# Reading a minibinder's interface with YajD

Our target is the putative HNH nuclease YajD.

Target sequence: MTQQEIQYVDECIKEDIHRFYIWGQWKNVRARVLEMDHNECQRCKAKKMYKKATTVHHVNYVKRHPELALEIWYEWHGKKKRNLISLCHDCHEAVHGYRKKEGKKPLTEERWD

Starting minibinder: NMELKKLFKLLSQLVDLEFEAEHLANKANEKDEEKIDKLEEKIFDLRPEVEADIDLVQAGKVSAKEAQKMVDKHEKKIAAL

Predicted starting complex, target first:
Amino acid sequence: MTQQEIQYVDECIKEDIHRFYIWGQWKNVRARVLEMDHNECQRCKAKKMYKKATTVHHVNYVKRHPELALEIWYEWHGKKKRNLISLCHDCHEAVHGYRKKEGKKPLTEERWD
Amino acid sequence: NMELKKLFKLLSQLVDLEFEAEHLANKANEKDEEKIDKLEEKIFDLRPEVEADIDLVQAGKVSAKEAQKMVDKHEKKIAAL
């Protein structure tokens, strides 16, 4: 990512994260990730199961790692690891800990906690 | 195949734990970051081993006794996480 892109993400985090998720740069990367993953939920695929992906998940949350917000891969202990992965709705809910608990409000954004 | 079913269950548990550890890492304070990172590293190393053993069992390349040893090994490693 460029410094200008990182600054834009920082601005989105400060003002309104919704601006990030409607951003053309994000939409382009999201489409690329879904294509790479053949529209398959990667958590289900890792379990040898099939389910259609409906979202793209940040392994490193945008608010915590704005410099990785558009990065498909990141370096982790000298290894290349996926930062953006396709998930079905149920897996996305599960990984963010949004469980059906009494009094708990719905997730406001699909990509962060 | 009972051993294969057990390996798939262990894989599923490991995948669930991997995603949970990644979520916890995003929420961790400085004090817990190293502990969670070490957990992620152990999961990263173990998952390919379980996958490879599943492939061997599915291909019919190992005996039932060898497959049970794989199950026992992975059960111990996962329980230690």

The structures and outcomes we discuss are a model's predictions, plausible but untested by experiment.

## 1. F8M+L11F

We begin on the binder's first helix with F8M+L11F. Both original side chains rest against the target's K48.

This variant ranks far lower than the starting design. M8 stays with K48, but F11 meets the target's A46 instead, and the binder's V15 loses target K47. The bulkier ring may disturb the local fit, though we cannot separate the two changes.

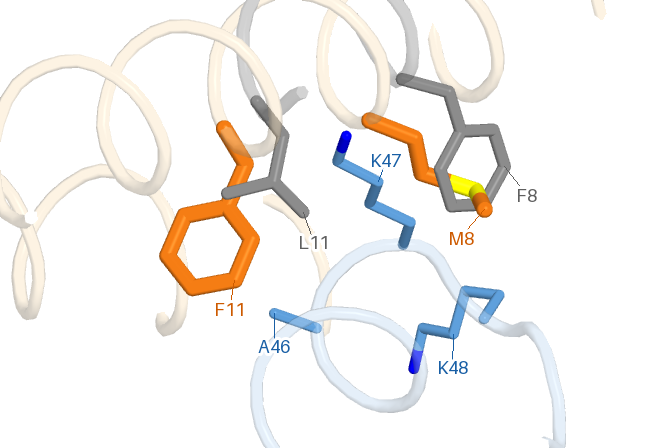
F8M+L11F beside the target's A46, K47 and K48, with old side chains in gray, new ones in orange and target residues in blue. Dashes in these pictures mark polar contacts in a single prediction; the text goes by what most predictions agree on, which may be fewer bonds.

## 2. S12N

Next door, S12N enlarges a small binder residue that lies against the target's K47.

The change is predicted to be harmful. N12 still touches K47, while the binder's F44 loses target K81. Perhaps the longer amide fits poorly, but the contacts offer no clear explanation.

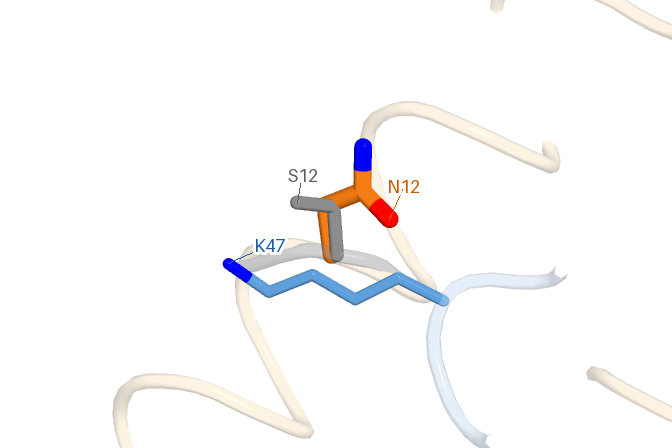
S12N next to the target's K47.

## 3. E40D

Now to the second helix, where E40D shortens an acid that leans on the target's W76.

It underperforms badly in silico. D40 still touches W76, but the binder's F44 loses that ring, and its E22 loses a salt bridge to target K81, meeting H57 instead. The charge is unchanged, so reach is the likely problem.

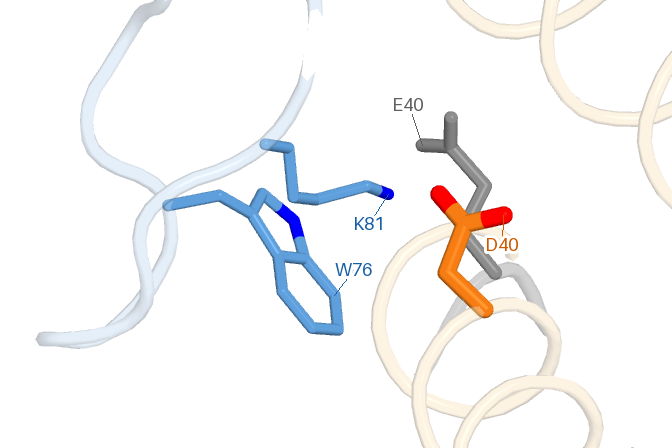
E40D with the target's W76 and K81.

## 4. N26D

Consider N26D, at the end of the first helix. The binder's N26 sits against target Y61, hydrogen-bonds to the backbone of V59 and Y61, and uses its own backbone to bond with R64.

We expect this to reduce affinity sharply. D26 gains contact with the target's N60 and H65, but loses the V59 bond. Asparagine can both donate and accept hydrogen bonds, whereas charged aspartate only accepts, which probably suits this stretch of backbone poorly.

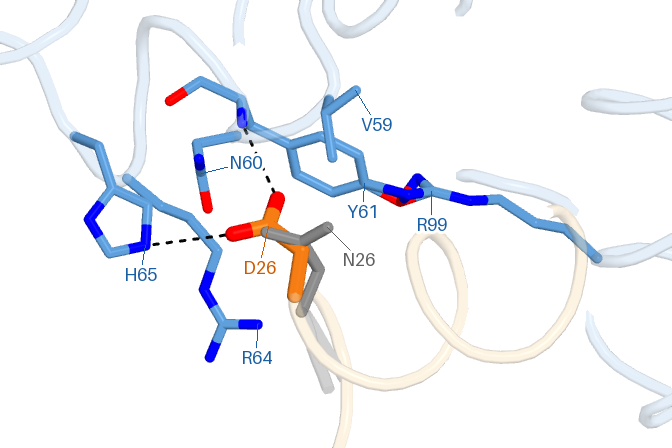
N26D among the target's V59, N60, Y61, R64 and H65.

## 5. F19M+D37N

F19M+D37N alters both helices. The binder's F19 nestles against target R43, I85 and V95, while its D37 hydrogen-bonds to W76 and H77.

The variant ranks lower. M19 keeps only R43, and N37 touches H77 without either hydrogen bond. The binder's D16 also loses its salt bridge to R43. Poorer hydrophobic coverage or weaker polar pairing could be responsible.

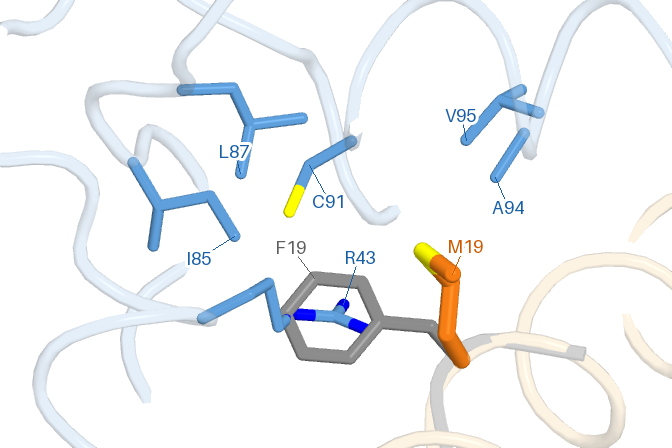
F19M near the target's R43, I85 and V95.

## 6. E22D+R47H

With E22D+R47H, we change the first helix's E22, which touches target V59 and forms a salt bridge with K81. The binder's R47, on the second helix, only grazes target A46.

The pair is predicted to be harmless, with no gain either, so the starting design stays. D22 keeps V59 but loses K81, and H47 remains peripheral. That salt bridge appears dispensable.

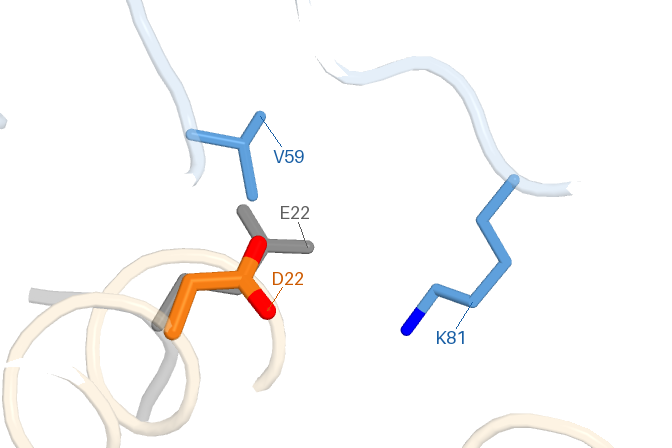
E22D beside the target's V59 and K81.

## 7. E22D

Now take E22D alone, again shortening the binder acid that meets target V59 and K81.

The ranking is essentially unchanged. D22 touches only V59, and the binder's E40 takes over the salt bridge to K81, which may compensate. Comparing this with the previous variant suggests that R47H matters little too.

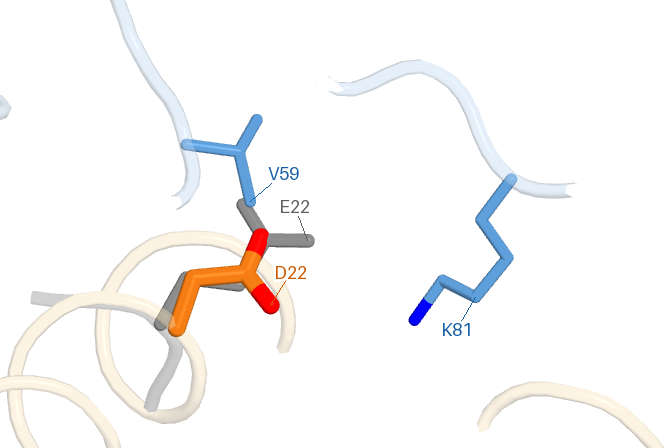
E22D on its own, with the target's V59 and K81.

## 8. N26G

N26G removes the binder side chain that touches target Y61 and bonds to the backbone of V59 and Y61.

This one ranks much lower. Of that residue's contacts, only its backbone bond to target R64 survives. Glycine may also loosen the helix, but together with N26D, the result points to a need for the amide.

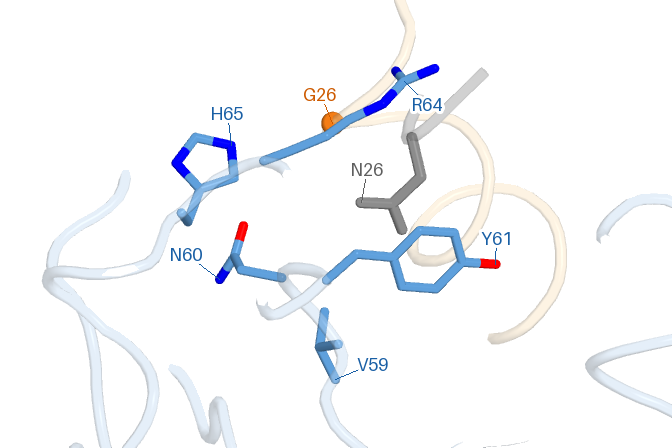
N26G facing the target's V59, Y61 and R64.

## 9. R47W

R47W puts a large ring on the binder's second helix, where arginine just brushes target A46.

The variant underperforms in silico. W47 makes fuller contact with A46, but the binder's E22 and F44 both lose target K81. Since histidine is tolerated here, tryptophan's bulk may be shifting the fit.

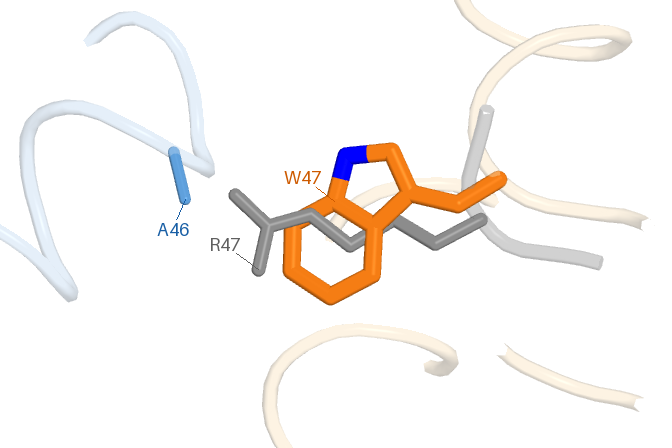
R47W next to the target's A46.

## 10. E51D

A turn farther along, E51D shortens a binder acid that has no consistent contact with the target.

This change is expected to enhance affinity, and we carry it forward in the running best. D51 lies against the target's K48 and forms a salt bridge with it. The binder's I54 also reaches K48, and D55 adds its own salt bridge. The shorter acid plausibly holds its charge where that lysine can use it.

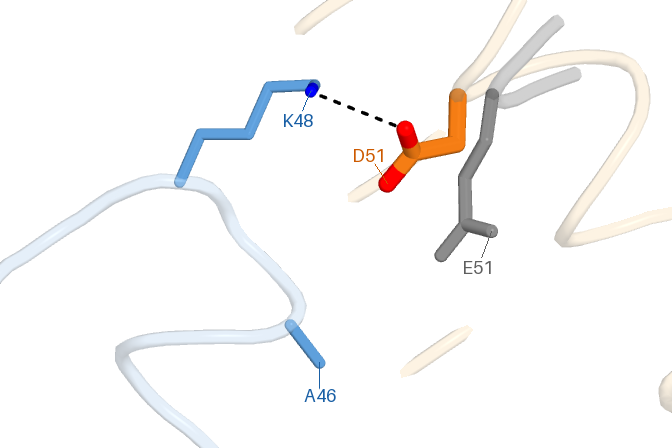
E51D with the target's A46 and K48.

## 11. D16Y

Back on the first helix, D16Y replaces the binder acid that forms salt bridges with target R43 and K47.

It falls far below the running best in the ranking. The model cannot place this binder reliably, so we have no new contacts to read. Losing the negative charge is a likely cause, though tyrosine's size could contribute.

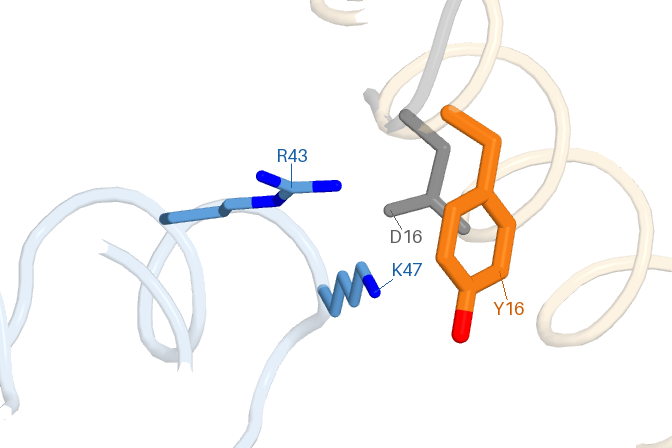
D16Y, laid onto the earlier design's pose, near the target's R43 and K47.

## 12. E22Y+K27I

Our next variant is E22Y+K27I. The binder's E22 touches target V59 and pairs with K81, while its K27 makes only glancing contact with R64.

It outperforms the running best in silico, and both changes join E51D. Y22 lies against V59 and K81, I27 has no stable target contact, and the binder's D16 gains a backbone hydrogen bond with target Y98. A ring covering valine and lysine's carbon chain is an attractive explanation, but neither change is tested alone.

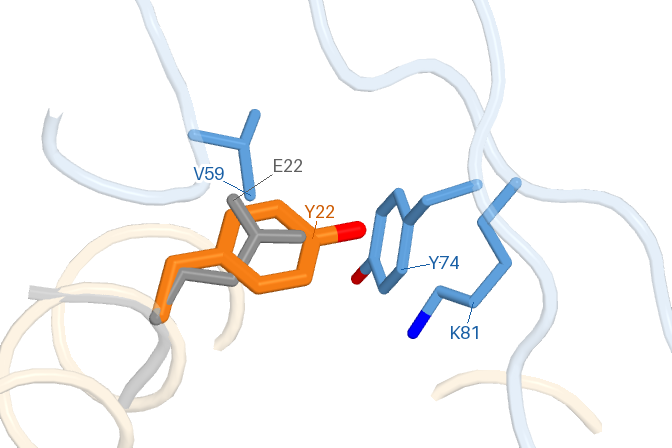
E22Y among the target's V59, Y74 and K81.

## 13. L11T

L11T makes a first-helix residue smaller and more polar. In the running best, L11 touches the target's K47 and K48.

We see no real movement in rank, and keep leucine. T11 holds on to K48 alone, and the binder's D55 loses its salt bridge there. This position seems able to give up some hydrophobic surface.

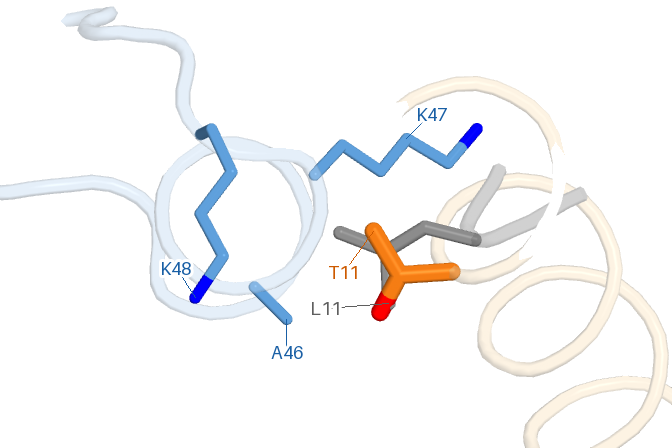
L11T beside the target's A46, K47 and K48.

## 14. Y22F+E40M

Y22F+E40M removes a hydroxyl and a charge. The binder's Y22 covers target V59 and K81, while its E40 rests on W76 and now pairs with K81.

The variant ranks about level, and is not carried forward. F22 keeps V59, M40 keeps W76, and the binder's F44 moves from target K79 to K81. Set beside E40D, this suggests that length matters more than charge at position 40.

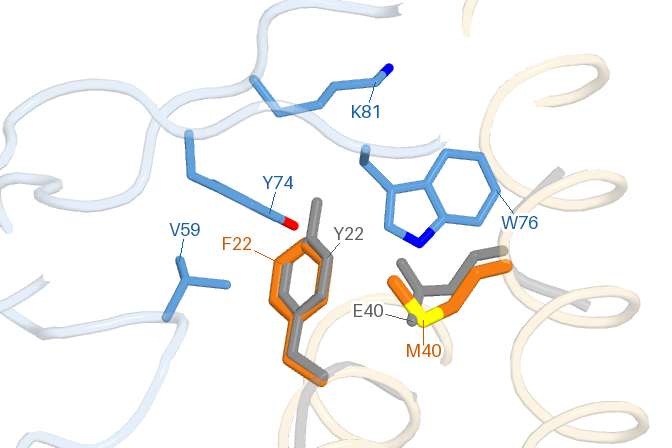
Y22F+E40M with the target's V59, Y74, W76 and K81.

## 15. S12T+N29T

Then comes S12T+N29T. The binder's S12 now hydrogen-bonds to target K47, while N29, in the loop after the first helix, has no lasting target contact.

These changes are predicted to be neutral, so the running best stands. T12 touches K47 without the hydrogen bond, and T29 stays uninvolved. Position 12 apparently accommodates compact threonine more readily than asparagine.

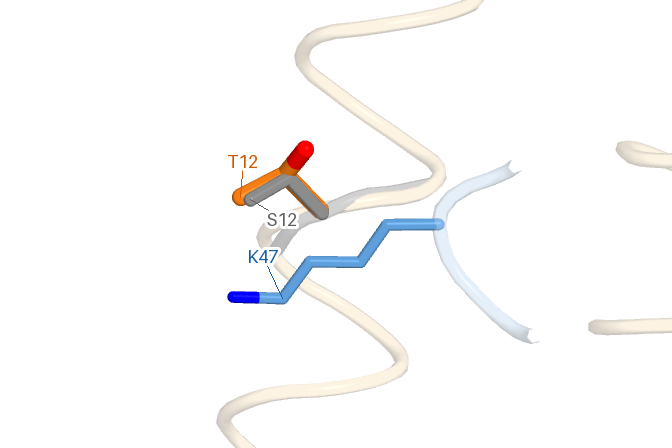
S12T next to the target's K47.

## 16. D16L+F19Y

D16L+F19Y changes neighboring turns of the first helix. The binder's D16 engages target R43, K47 and Y98, and its F19 meets R43, I85 and V95.

The pair is predicted to be very harmful, and no dependable binding arrangement emerges. Leucine cannot make salt bridges, and tyrosine may bring a hydroxyl into a hydrophobic patch. Either could contribute.

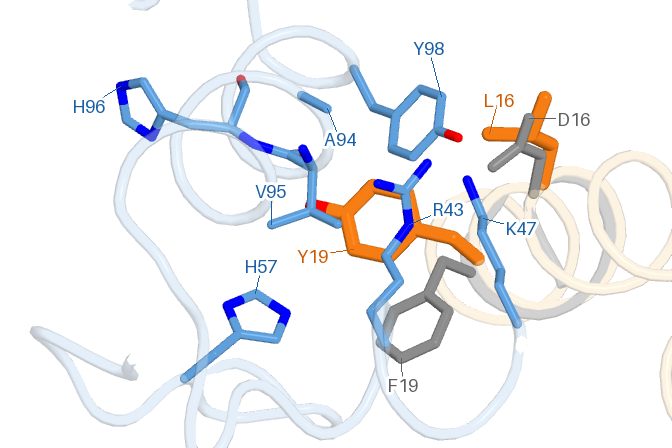
D16L+F19Y, laid onto the earlier design's pose, near the target's R43, K47, V95 and Y98.

## 17. H23L

Another turn along, we try H23L. The binder's H23 hydrogen-bonds to target Y61 and the backbone of Y98, and lies against Y98 and R99.

Predicted affinity drops steeply. L23 touches Y98, R99 and also V95, but makes neither hydrogen bond. The binder's F19 loses V95, and its N26 loses the bond to Y61. Histidine's polar ring probably helps position its neighbors in a way leucine cannot.

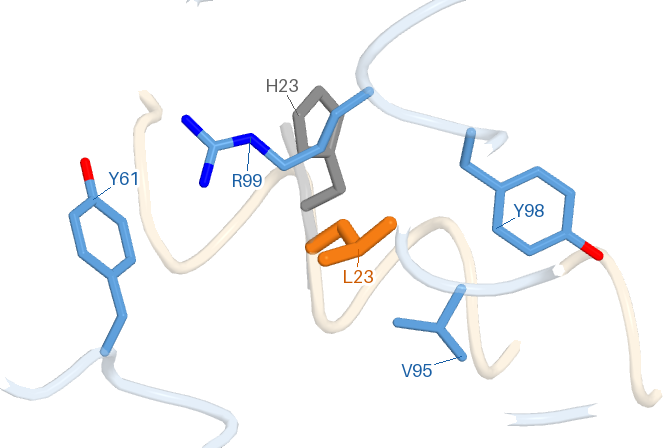
H23L among the target's Y61, V95, Y98 and R99.

## 18. F19L

F19L trades a ring for a smaller branched chain, where the binder meets target R43, I85 and V95.

On its own, this change ranks far lower. L19 keeps R43 and V95 but misses I85, as methionine did. Being hydrophobic seems insufficient here, and phenylalanine's shape and reach probably matter.

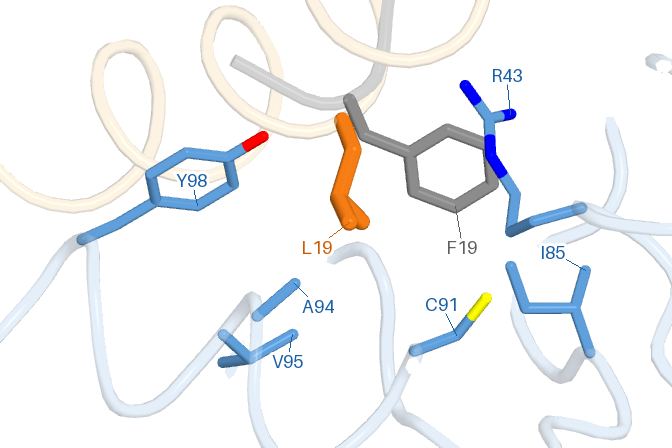
F19L with the target's R43, I85 and V95.

## 19. D16A+A28M

D16A+A28M trims the binder acid that pairs with target R43 and K47, and enlarges A28, a loop residue with no persistent target contact in the running best.

The variant underperforms severely in silico, and its placement on the target is uncertain. A28M may play a part, but tyrosine, leucine and alanine at position 16 all accompany this outcome. The missing acid is the likely common cause.

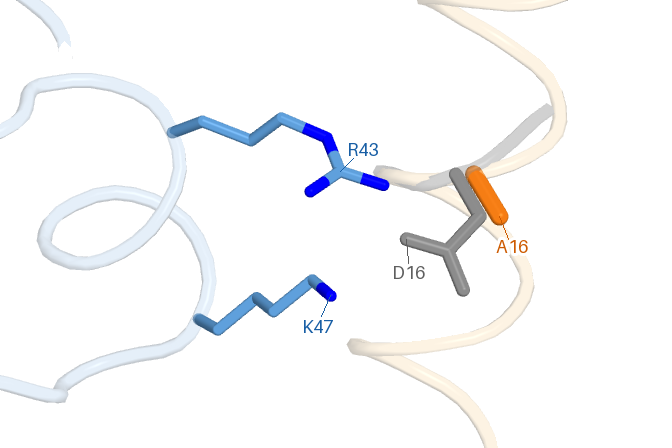
D16A, laid onto the earlier design's pose, near the target's R43 and K47.

## What YajD wants from a binder

The best design overall carries E22Y+K27I+E51D. It ranks higher than the starting design, and the model is confident in its interface.

Final sequence: NMELKKLFKLLSQLVDLEFEAYHLANIANEKDEEKIDKLEEKIFDLRPEVDADIDLVQAGKVSAKEAQKMVDKHEKKIAAL

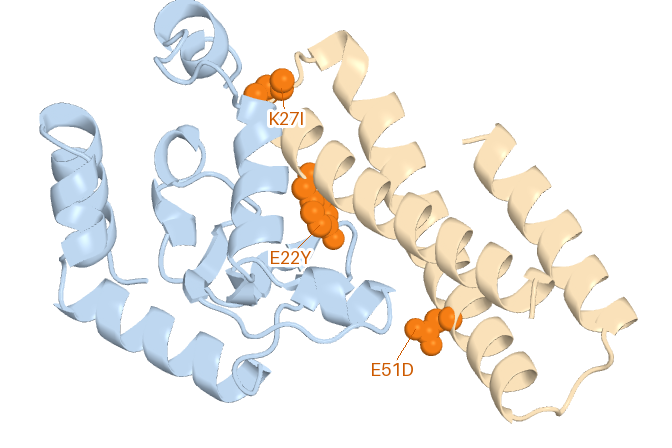
The final complex, with the target in pale blue, the binder in pale orange and side chains that differ from the start as orange spheres.

On the binder's first helix, the predictions favor an acid at 16 for target R43 and K47, and phenylalanine at 19 for I85 and V95. They favor histidine at 23 and asparagine at 26, bonding to target Y61 and nearby backbone. An aromatic ring at 22 suits target V59, although the gain seen with tyrosine cannot be separated from K27I.

On the second helix, they favor a long side chain at 40 against target W76, and aspartate at 51 to engage K48 alongside the binder's I54 and D55. Binder positions 11 and 12 tolerate threonine, and 47 tolerates histidine.

The predictions argue against removing the charge at 16, shrinking 19 or 40, replacing the hydrogen-bonding groups at 23 and 26, or introducing asparagine at 12 or tryptophan at 47. What this target seems to reward is the right reach and the right polar partner at each position.